Redesigning a minibinder against a Cellulophaga DUF3806 protein

The starting design was a 70-residue helical minibinder with no reliable placement on its target, a DUF3806 domain-containing protein from Cellulophaga. All structures and outcomes here came from computer predictions, not from measurements.

Target sequence: MDINLILNKINFVSRYKEICLDHNDYENRLRGRNTKRYLAILKKLDENFSYVSKDKFFTLKYEYEAFELNLGLVINDGLVEPSLYVIRNEDWILYHRFDFISEKLHPGFRENFNLPKYKAEAELEAVLTEILKLYKDIRVAFVKDF

Starting design: MLISRSAFLLYRIFLYAAELKRAAARGSSDDVPDEYRDLAPYSDDIEFALTYDFEGSDPQDIFLDFIKEN

A model of the two together, with the target as the first chain:
Amino acid sequence: MDINLILNKINFVSRYKEICLDHNDYENRLRGRNTKRYLAILKKLDENFSYVSKDKFFTLKYEYEAFELNLGLVINDGLVEPSLYVIRNEDWILYHRFDFISEKLHPGFRENFNLPKYKAEAELEAVLTEILKLYKDIRVAFVKDF
Amino acid sequence: MLISRSAFLLYRIFLYAAELKRAAARGSSDDVPDEYRDLAPYSDDIEFALTYDFEGSDPQDIFLDFIKEN
């Protein structure tokens, strides 16, 4: 199954673009990092979020048959950097940021869009809620079509 | 054994190395892009990633090939 077909079915690129557009105040972004607070926010959204301290990212993992479909998040300095990483058995078949995935599906995407921004923890929670919805829709579509 | 990082951090280092090479090829300033500021402490790992040829290739493909070999 081609993951790009699944992403197209759920309108991944336009949905990620809207998240970036809705959260685009680079100048006023919340500087710094608060791993403990950010993990607490994430666990409110899904209790299975964890922090991988060696790699300094948050992750939500999902297993379906021979696949892992995992969300990775780097959250610091007012930027949210979401990635999808897909492993089949021991084979790493996809490992990319949402903006790079969007660029591959829609050439020119990264000329205007890259990462959503947040000015405060309330906006961070909104961004994370929207990203989580998008990621979970990838999982649903994957299970349905695979 | 300069590459002791897990796959996710190393992937981000490879992305940054690709951006640095692209900027250098265009004669651009060496300013660190904002999303990669947290990578400043990993300069040795970045120098290792810069030994790879990213031109004409998606950094993901280069990174995935590295993972398969290690």
């Amino acid at each position: 199954m081609d993951i790009n077909l699944i992403l197209n079915k759920i309108n991944f690129v336009s949905r990620y673009k809207e998240i970036c557009l809705d959260h685009n105040d680079y100048e006023n972004r919340l500087r710094g990092r608060n791993t403990k607070r950010y993990l607490a926010i994430l666990k409110k959204l899904d209790e299975n979020f964890s922090y991988v301290s060696k790699d300094k990212f948050f992750t939500l993992k999902y297993e379906y048959e021979a696949f892992e479909l995992n969300l990775g998040l780097v959250i610091n300095d007012g930027l949210v950097e979401p990635s999808l990483y897909v492993i089949r058995n021991e084979d790493w078949i996809l490992y990319h940021r949402f903006d790079f995935i969007s660029e591959k599906l829609h050439p020119g995407f990264r000329e205007n869009f890259n990462l959503p921004k947040y000015k405060a923890e309330a906006e961070l929670e909104a961004v994370l809620t929207e990203i989580l919805k998008l990621y979970k829709d990838i999982r649903v579509a994957f299970v349905k079509d695979f | 054994m300069l590459i002791s990082r897990s796959a996710f951090l190393l992937y981000r280092i490879f992305l940054y190395a690709a951006e640095l090479k692209r900027a250098a090829a265009r004669g651009s300033s060496d300013d660190v892009p904002d999303e990669y500021r947290d990578l400043a402490p990993y300069s040795d790992d970045i120098e290792f990633a810069l030994t790879y040829d990213f031109e004409g290739s998606d950094p993901q493909d280069i990174f995935l090939d590295f993972i398969k070999e290690n």

Residues belong to the binder unless marked as the target's. Each round was compared with the baseline, the best design up to that point.

Round 1 made the substitutions F8Y, R37N and Q60F, at positions with no assignable contacts. The variant scored below the start. It also lacked a dependable pose, leaving no structural explanation.

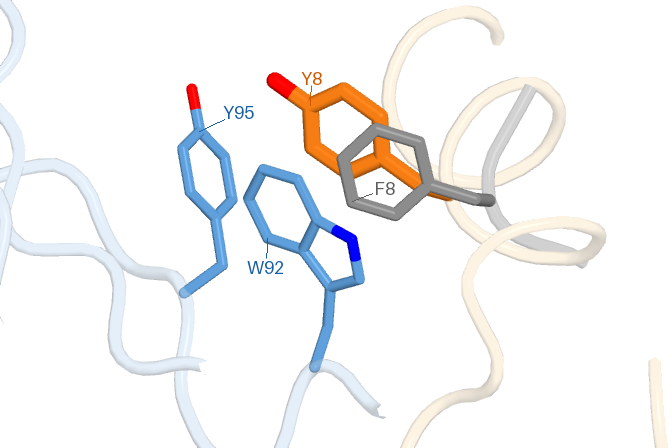
F8Y near target W92 and Y95, with the old binder overlaid on the new pose (old side chain gray, new orange, target residues blue). Dashes in these pictures mark polar contacts in a single prediction; the discussion ignores those that don't recur across predictions.

Round 2 tried F8H and A23G on the same unplaced design. It was predicted to bind far more tightly and became the baseline. In helix 1, H8 lay against target D55, F57 and Y95 and hydrogen-bonded to that tyrosine, while G23 made no stable contact. A ring that can both pack and hydrogen-bond may suit this partly polar patch, though the substitutions were not separated.

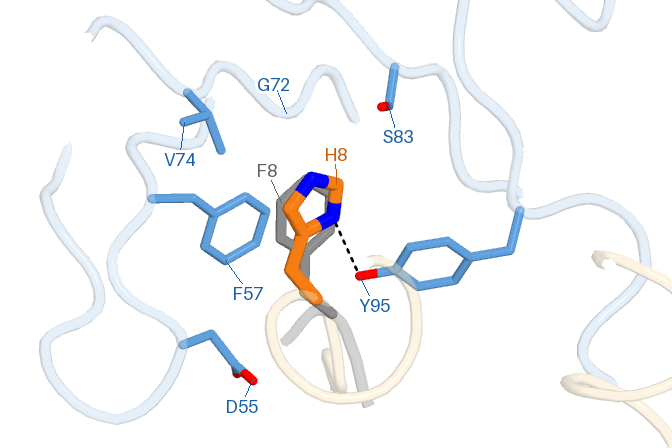
F8H among target D55, F57, V74, S83 and Y95.

Round 3 combined S6A, E35M and I67L. Loop residue S6 had hydrogen-bonded to target D55, E35 in helix 2 had formed a salt bridge with target R97, and I67 in helix 4 had touched target W92. Predicted affinity fell sharply. The binder lost its defined position, possibly because two polar anchors went at once.

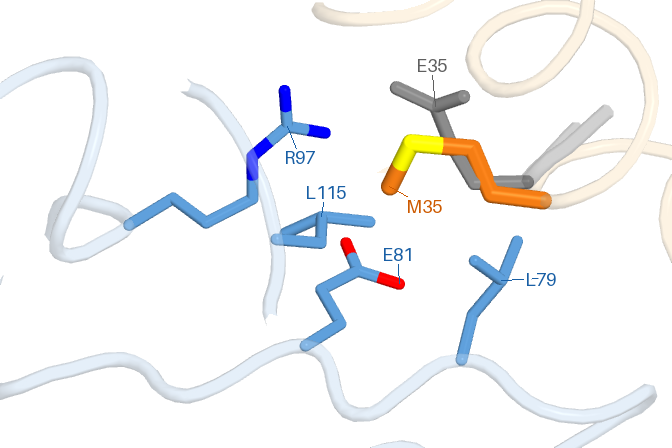
E35M with target L79, E81, R97 and L115.

Round 4 paired L9I with I67L. L9 had met target D55 through packing and a backbone hydrogen bond, and I67 had rested on target W92. The pair scored far below the baseline. No reliable pose remained, which the old contacts did not explain for such conservative changes.

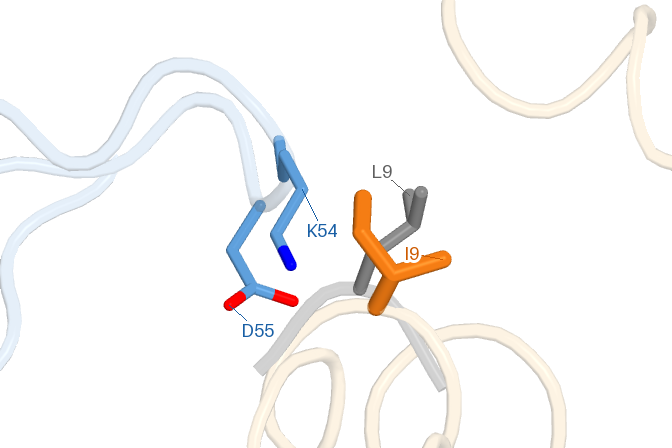
L9I beside target K54 and D55.

Round 5 tested D31R, at a helix 2 position without lasting contact, and I67L, against target W92. These were expected to reduce affinity. R31 found no partner and L67 kept the tryptophan contact, so the cause was unclear.

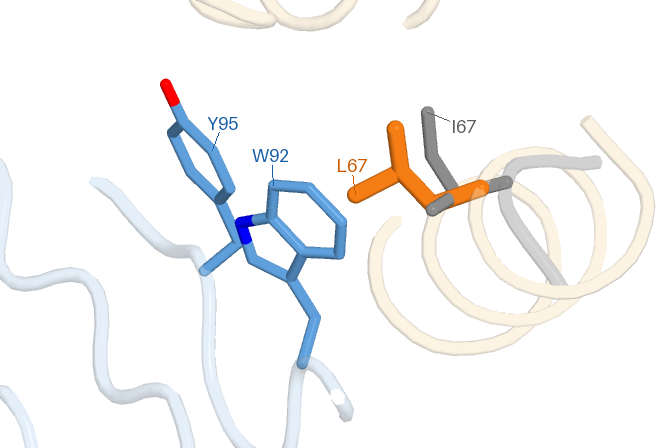
I67L near target W92 and Y95.

Round 6 introduced E19D and I46V. E19 in helix 1 had only grazed target R110, and I46 in helix 3 had no steady partner. The variant was predicted to bind more weakly. D19 gained a salt bridge to target R110 and P59 reached target F100, neither of which accounted for the decline.

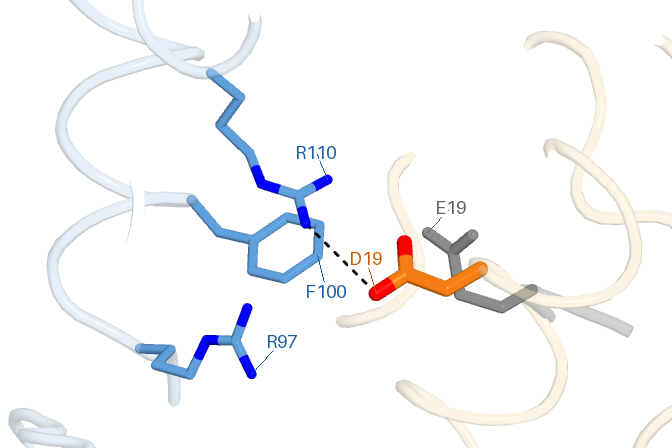
E19D with target R97, F100 and R110.

Round 7 put S4I and R5V in the N-terminal loop. S4 had brushed target K61, while R5 had touched target I87 and hydrogen-bonded to the backbone of target N89. The changes were predicted to destabilize the complex. Neither new residue engaged, S6 lost its bond to target D55, and R12 stopped packing against target E81. The polar loop may have helped seat helix 1.

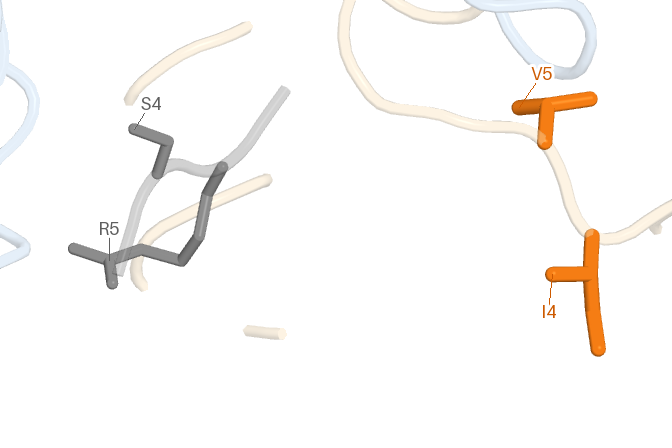
R5V and S4I, with the old binder overlaid on the new pose and no target residue near enough to draw.

Round 8 made L9I, P33R and D65S. Of the old residues, only L9 had a steady contact, with target D55. This set scored above the baseline and was carried forward. I9 packed against target D55 and K56, while R33 and S65 had no regular partners. Salt bridges appeared from E19 to target R97 and from D34 to target R31, perhaps outweighing lost contacts such as the hydrogen bond from D34 to target Y26. Given round 4, L9I alone could not be credited.

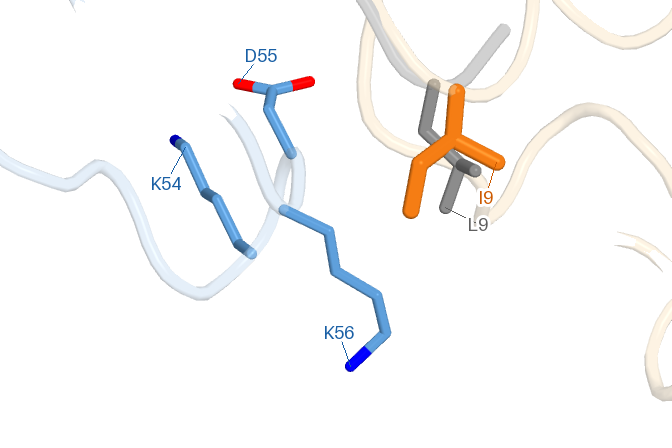
L9I alongside target K54, D55 and K56.

Round 9 tried H8F and L15F. H8 had packed against target D55, F57 and Y95, hydrogen-bonding to the last, and L15 had lain on target R97 and F100. A large loss of affinity was predicted. The binder could no longer be placed reliably, perhaps because of the lost histidine bond, crowding at position 15, or both.

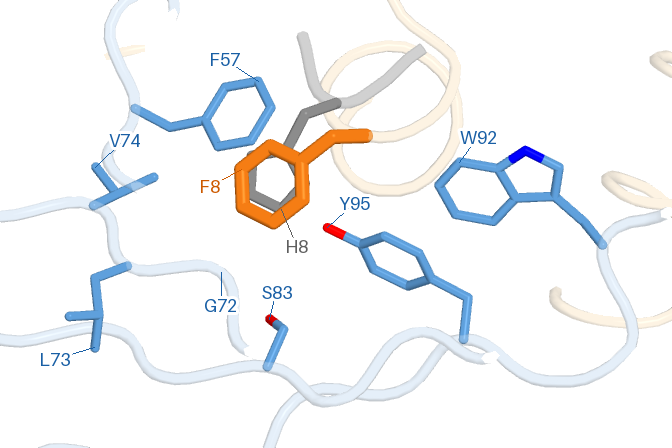
H8F among target F57, V74, S83, W92 and Y95.

Round 10 combined H8F with I9L and R26S. Besides the H8 contacts, this involved I9 on target D55 and K56 and the salt bridge from R26 to target E111. The variant scored far below the baseline. F8 packed broadly, but its ring could not hydrogen-bond; L9 missed target K56, and S26 touched nothing steadily. Packing apparently did not make up for the lost polar contacts.

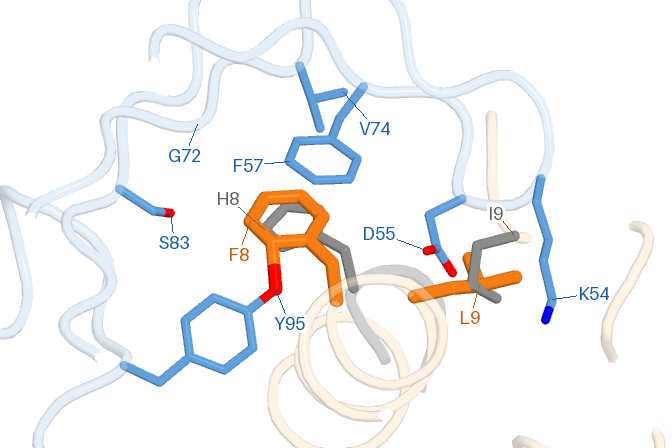
H8F and I9L with target D55, F57, V74 and Y95.

Round 11 made H8K, E35G and L64Y. H8 had occupied its aromatic patch, E35 had contacted target Y26 and L79, and L64 had leaned on target W92. Much weaker binding was predicted, and no trustworthy pose emerged. Lysine lacks a flat ring and glycine can loosen a helix, but any of the three might have been responsible.

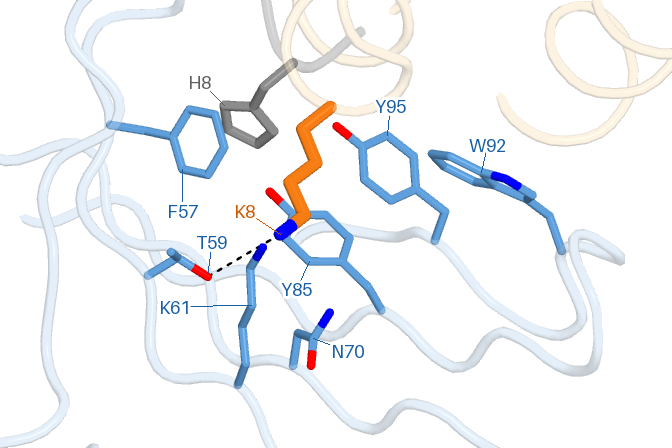
H8K near target F57, Y85, W92 and Y95.

Round 12 brought together E19D and D31R. E19 had bridged to target R97 and R110 and touched target F100, while D31 had only skimmed target Y26. The pair was expected to enhance affinity and became the baseline. D19 kept just the bridge to target R110, and R31 packed against target Y26 despite the nearby positive charge of target K117. H8 added a hydrogen bond to target Y85. These new contacts may have helped, but both substitutions had appeared in lower-scoring variants, so their value probably depended on the surrounding sequence.

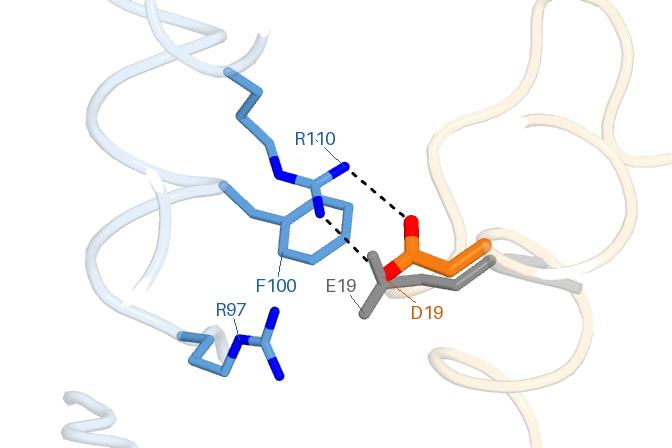
E19D beside target R97, F100 and R110.

Round 13 tested H8F, D19E and L64F. H8 had hydrogen-bonded to target Y85 and Y95, D19 had paired with target R110, and L64 had touched target W92. The set was predicted to destabilize the complex greatly. E19 regained target R97 and F64 added target Y95, but F8 lost both tyrosine bonds and Q60 lost its hold on target Y95. The missing histidine was again a plausible cause, though not isolated.

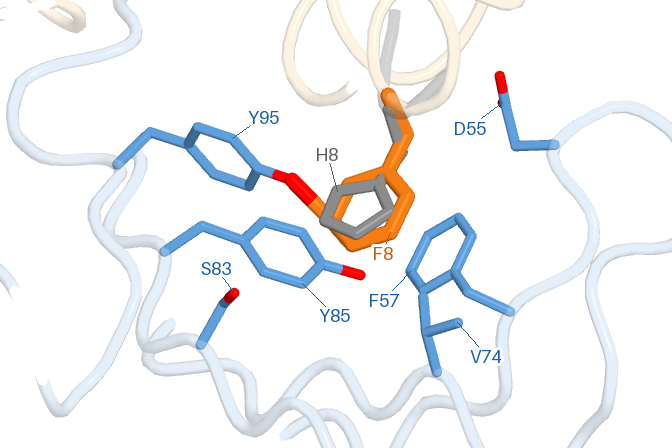
H8F among target D55, F57, Y85 and Y95.

Round 14 made S57T, in a loop, and I67L; neither old residue had a steady contact in this baseline. Predicted affinity was essentially unchanged, and the baseline stayed. L67 reached target W92 without evident benefit, and T57 remained unengaged.

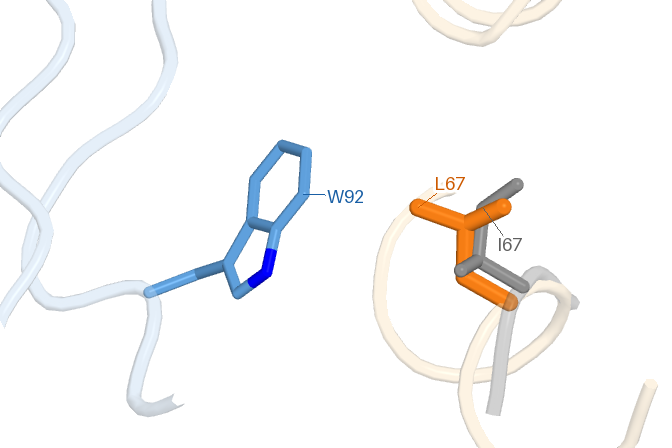
I67L next to target W92.

Round 15 introduced A7P and R26T. A7 had touched target W92 and made a backbone hydrogen bond to target D55, and R26 had paired with target E111. The variant scored below the baseline. P7 kept the packing, but positions 7 and 8 lost their backbone bonds to target D55, and T26 made no bridge. Proline's lack of an amide hydrogen and the lost charge may both have mattered.

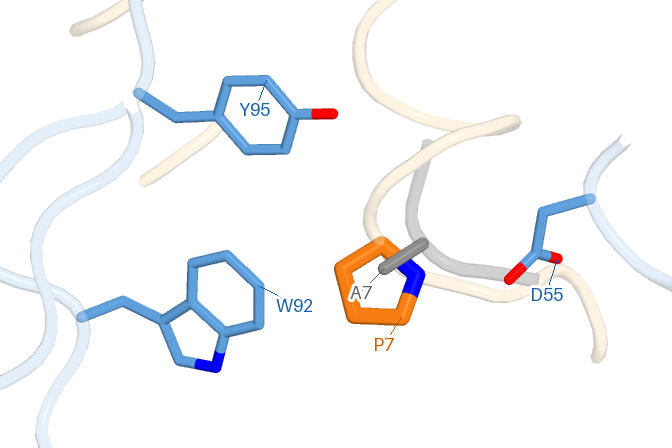
A7P with target D55, W92 and Y95.

Round 16 tried H8L and R12N. H8 had bonded to target Y85 and Y95, while R12 had packed against target V74 and formed a salt bridge with target E81. Predicted binding weakened greatly, and the pose became uncertain. Leucine's side chain cannot hydrogen-bond and asparagine is short and neutral, so helix 1 probably lost two neighbouring anchors.

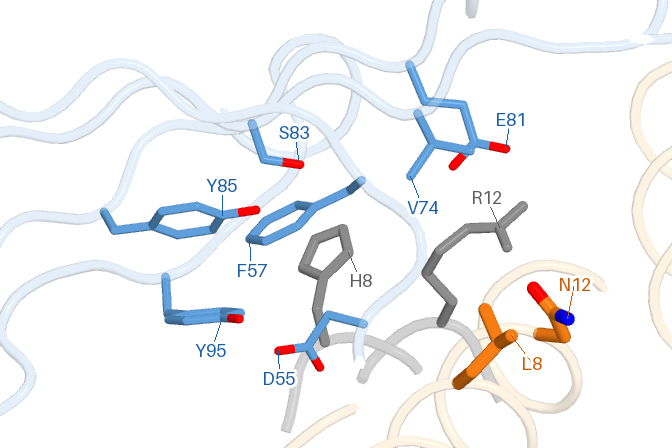
H8L and R12N overlaid on the earlier design's pose, with target D55, F57, V74, E81, Y85 and Y95.

Round 17 combined A7P, R26T and S43R. A7 had engaged target D55 and W92, R26 had bridged to target E111, and S43 in helix 3 had no stable partner. These were expected to reduce affinity. R43 made no lasting contact and the losses of round 15 recurred, suggesting the same causes.

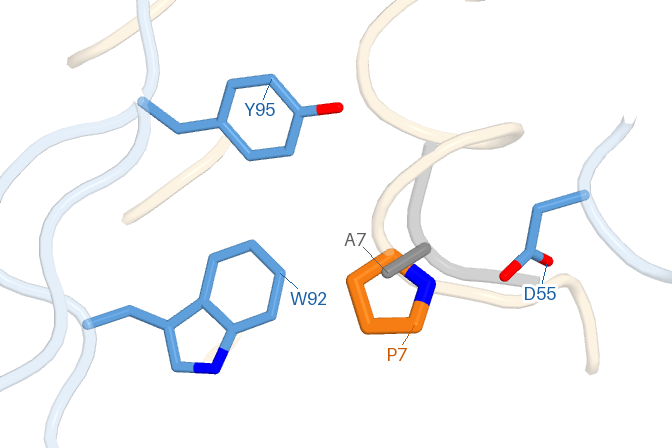
A7P near target D55, W92 and Y95.

The best design came from round 12 and carried F8H, L9I, E19D, A23G, D31R, P33R and D65S. It had a confidently modelled interface and was predicted to bind far more tightly than the start.

Final design: MLISRSAHILYRIFLYAADLKRGAARGSSDRVRDEYRDLAPYSDDIEFALTYDFEGSDPQDIFLSFIKEN

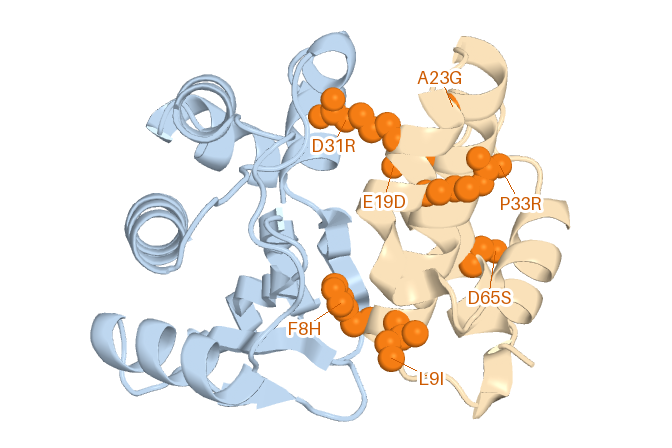
The whole final complex, with the target pale blue, the binder pale orange and side chains that differ from the start as orange spheres.

For this target, the predictions favor an interface built around helix 1. They prefer histidine at position 8, packing against target F57 and hydrogen-bonding to target Y85 and Y95, while S6 and the backbone of positions 7 and 8 hold target D55. Further along, they favor packing side chains: I9 on target K56, Y11 on target Y95 and H96, and L15 on target F100. Complementary charges complete the helix, with R12 facing target E81, D19 facing target R110, and R22 and R26 facing target E111.

Two other helices support this in the best model. Helix 2 offers the long side chain of R31 to target Y26 and the acidic D34 to target R29 and target R31. Helix 4 lays hydrophobic F63 and L64 on target W92, with Q60 bonding to the backbone of target Y95.

The predictions disfavor phenylalanine, leucine or lysine at position 8, proline at 7, hydrophobic replacements in the N-terminal loop, and short neutral residues at 12 or 26. Every substitution was tested alongside others, so these preferences remain inferences, and extra contacts alone did not ensure tighter predicted binding.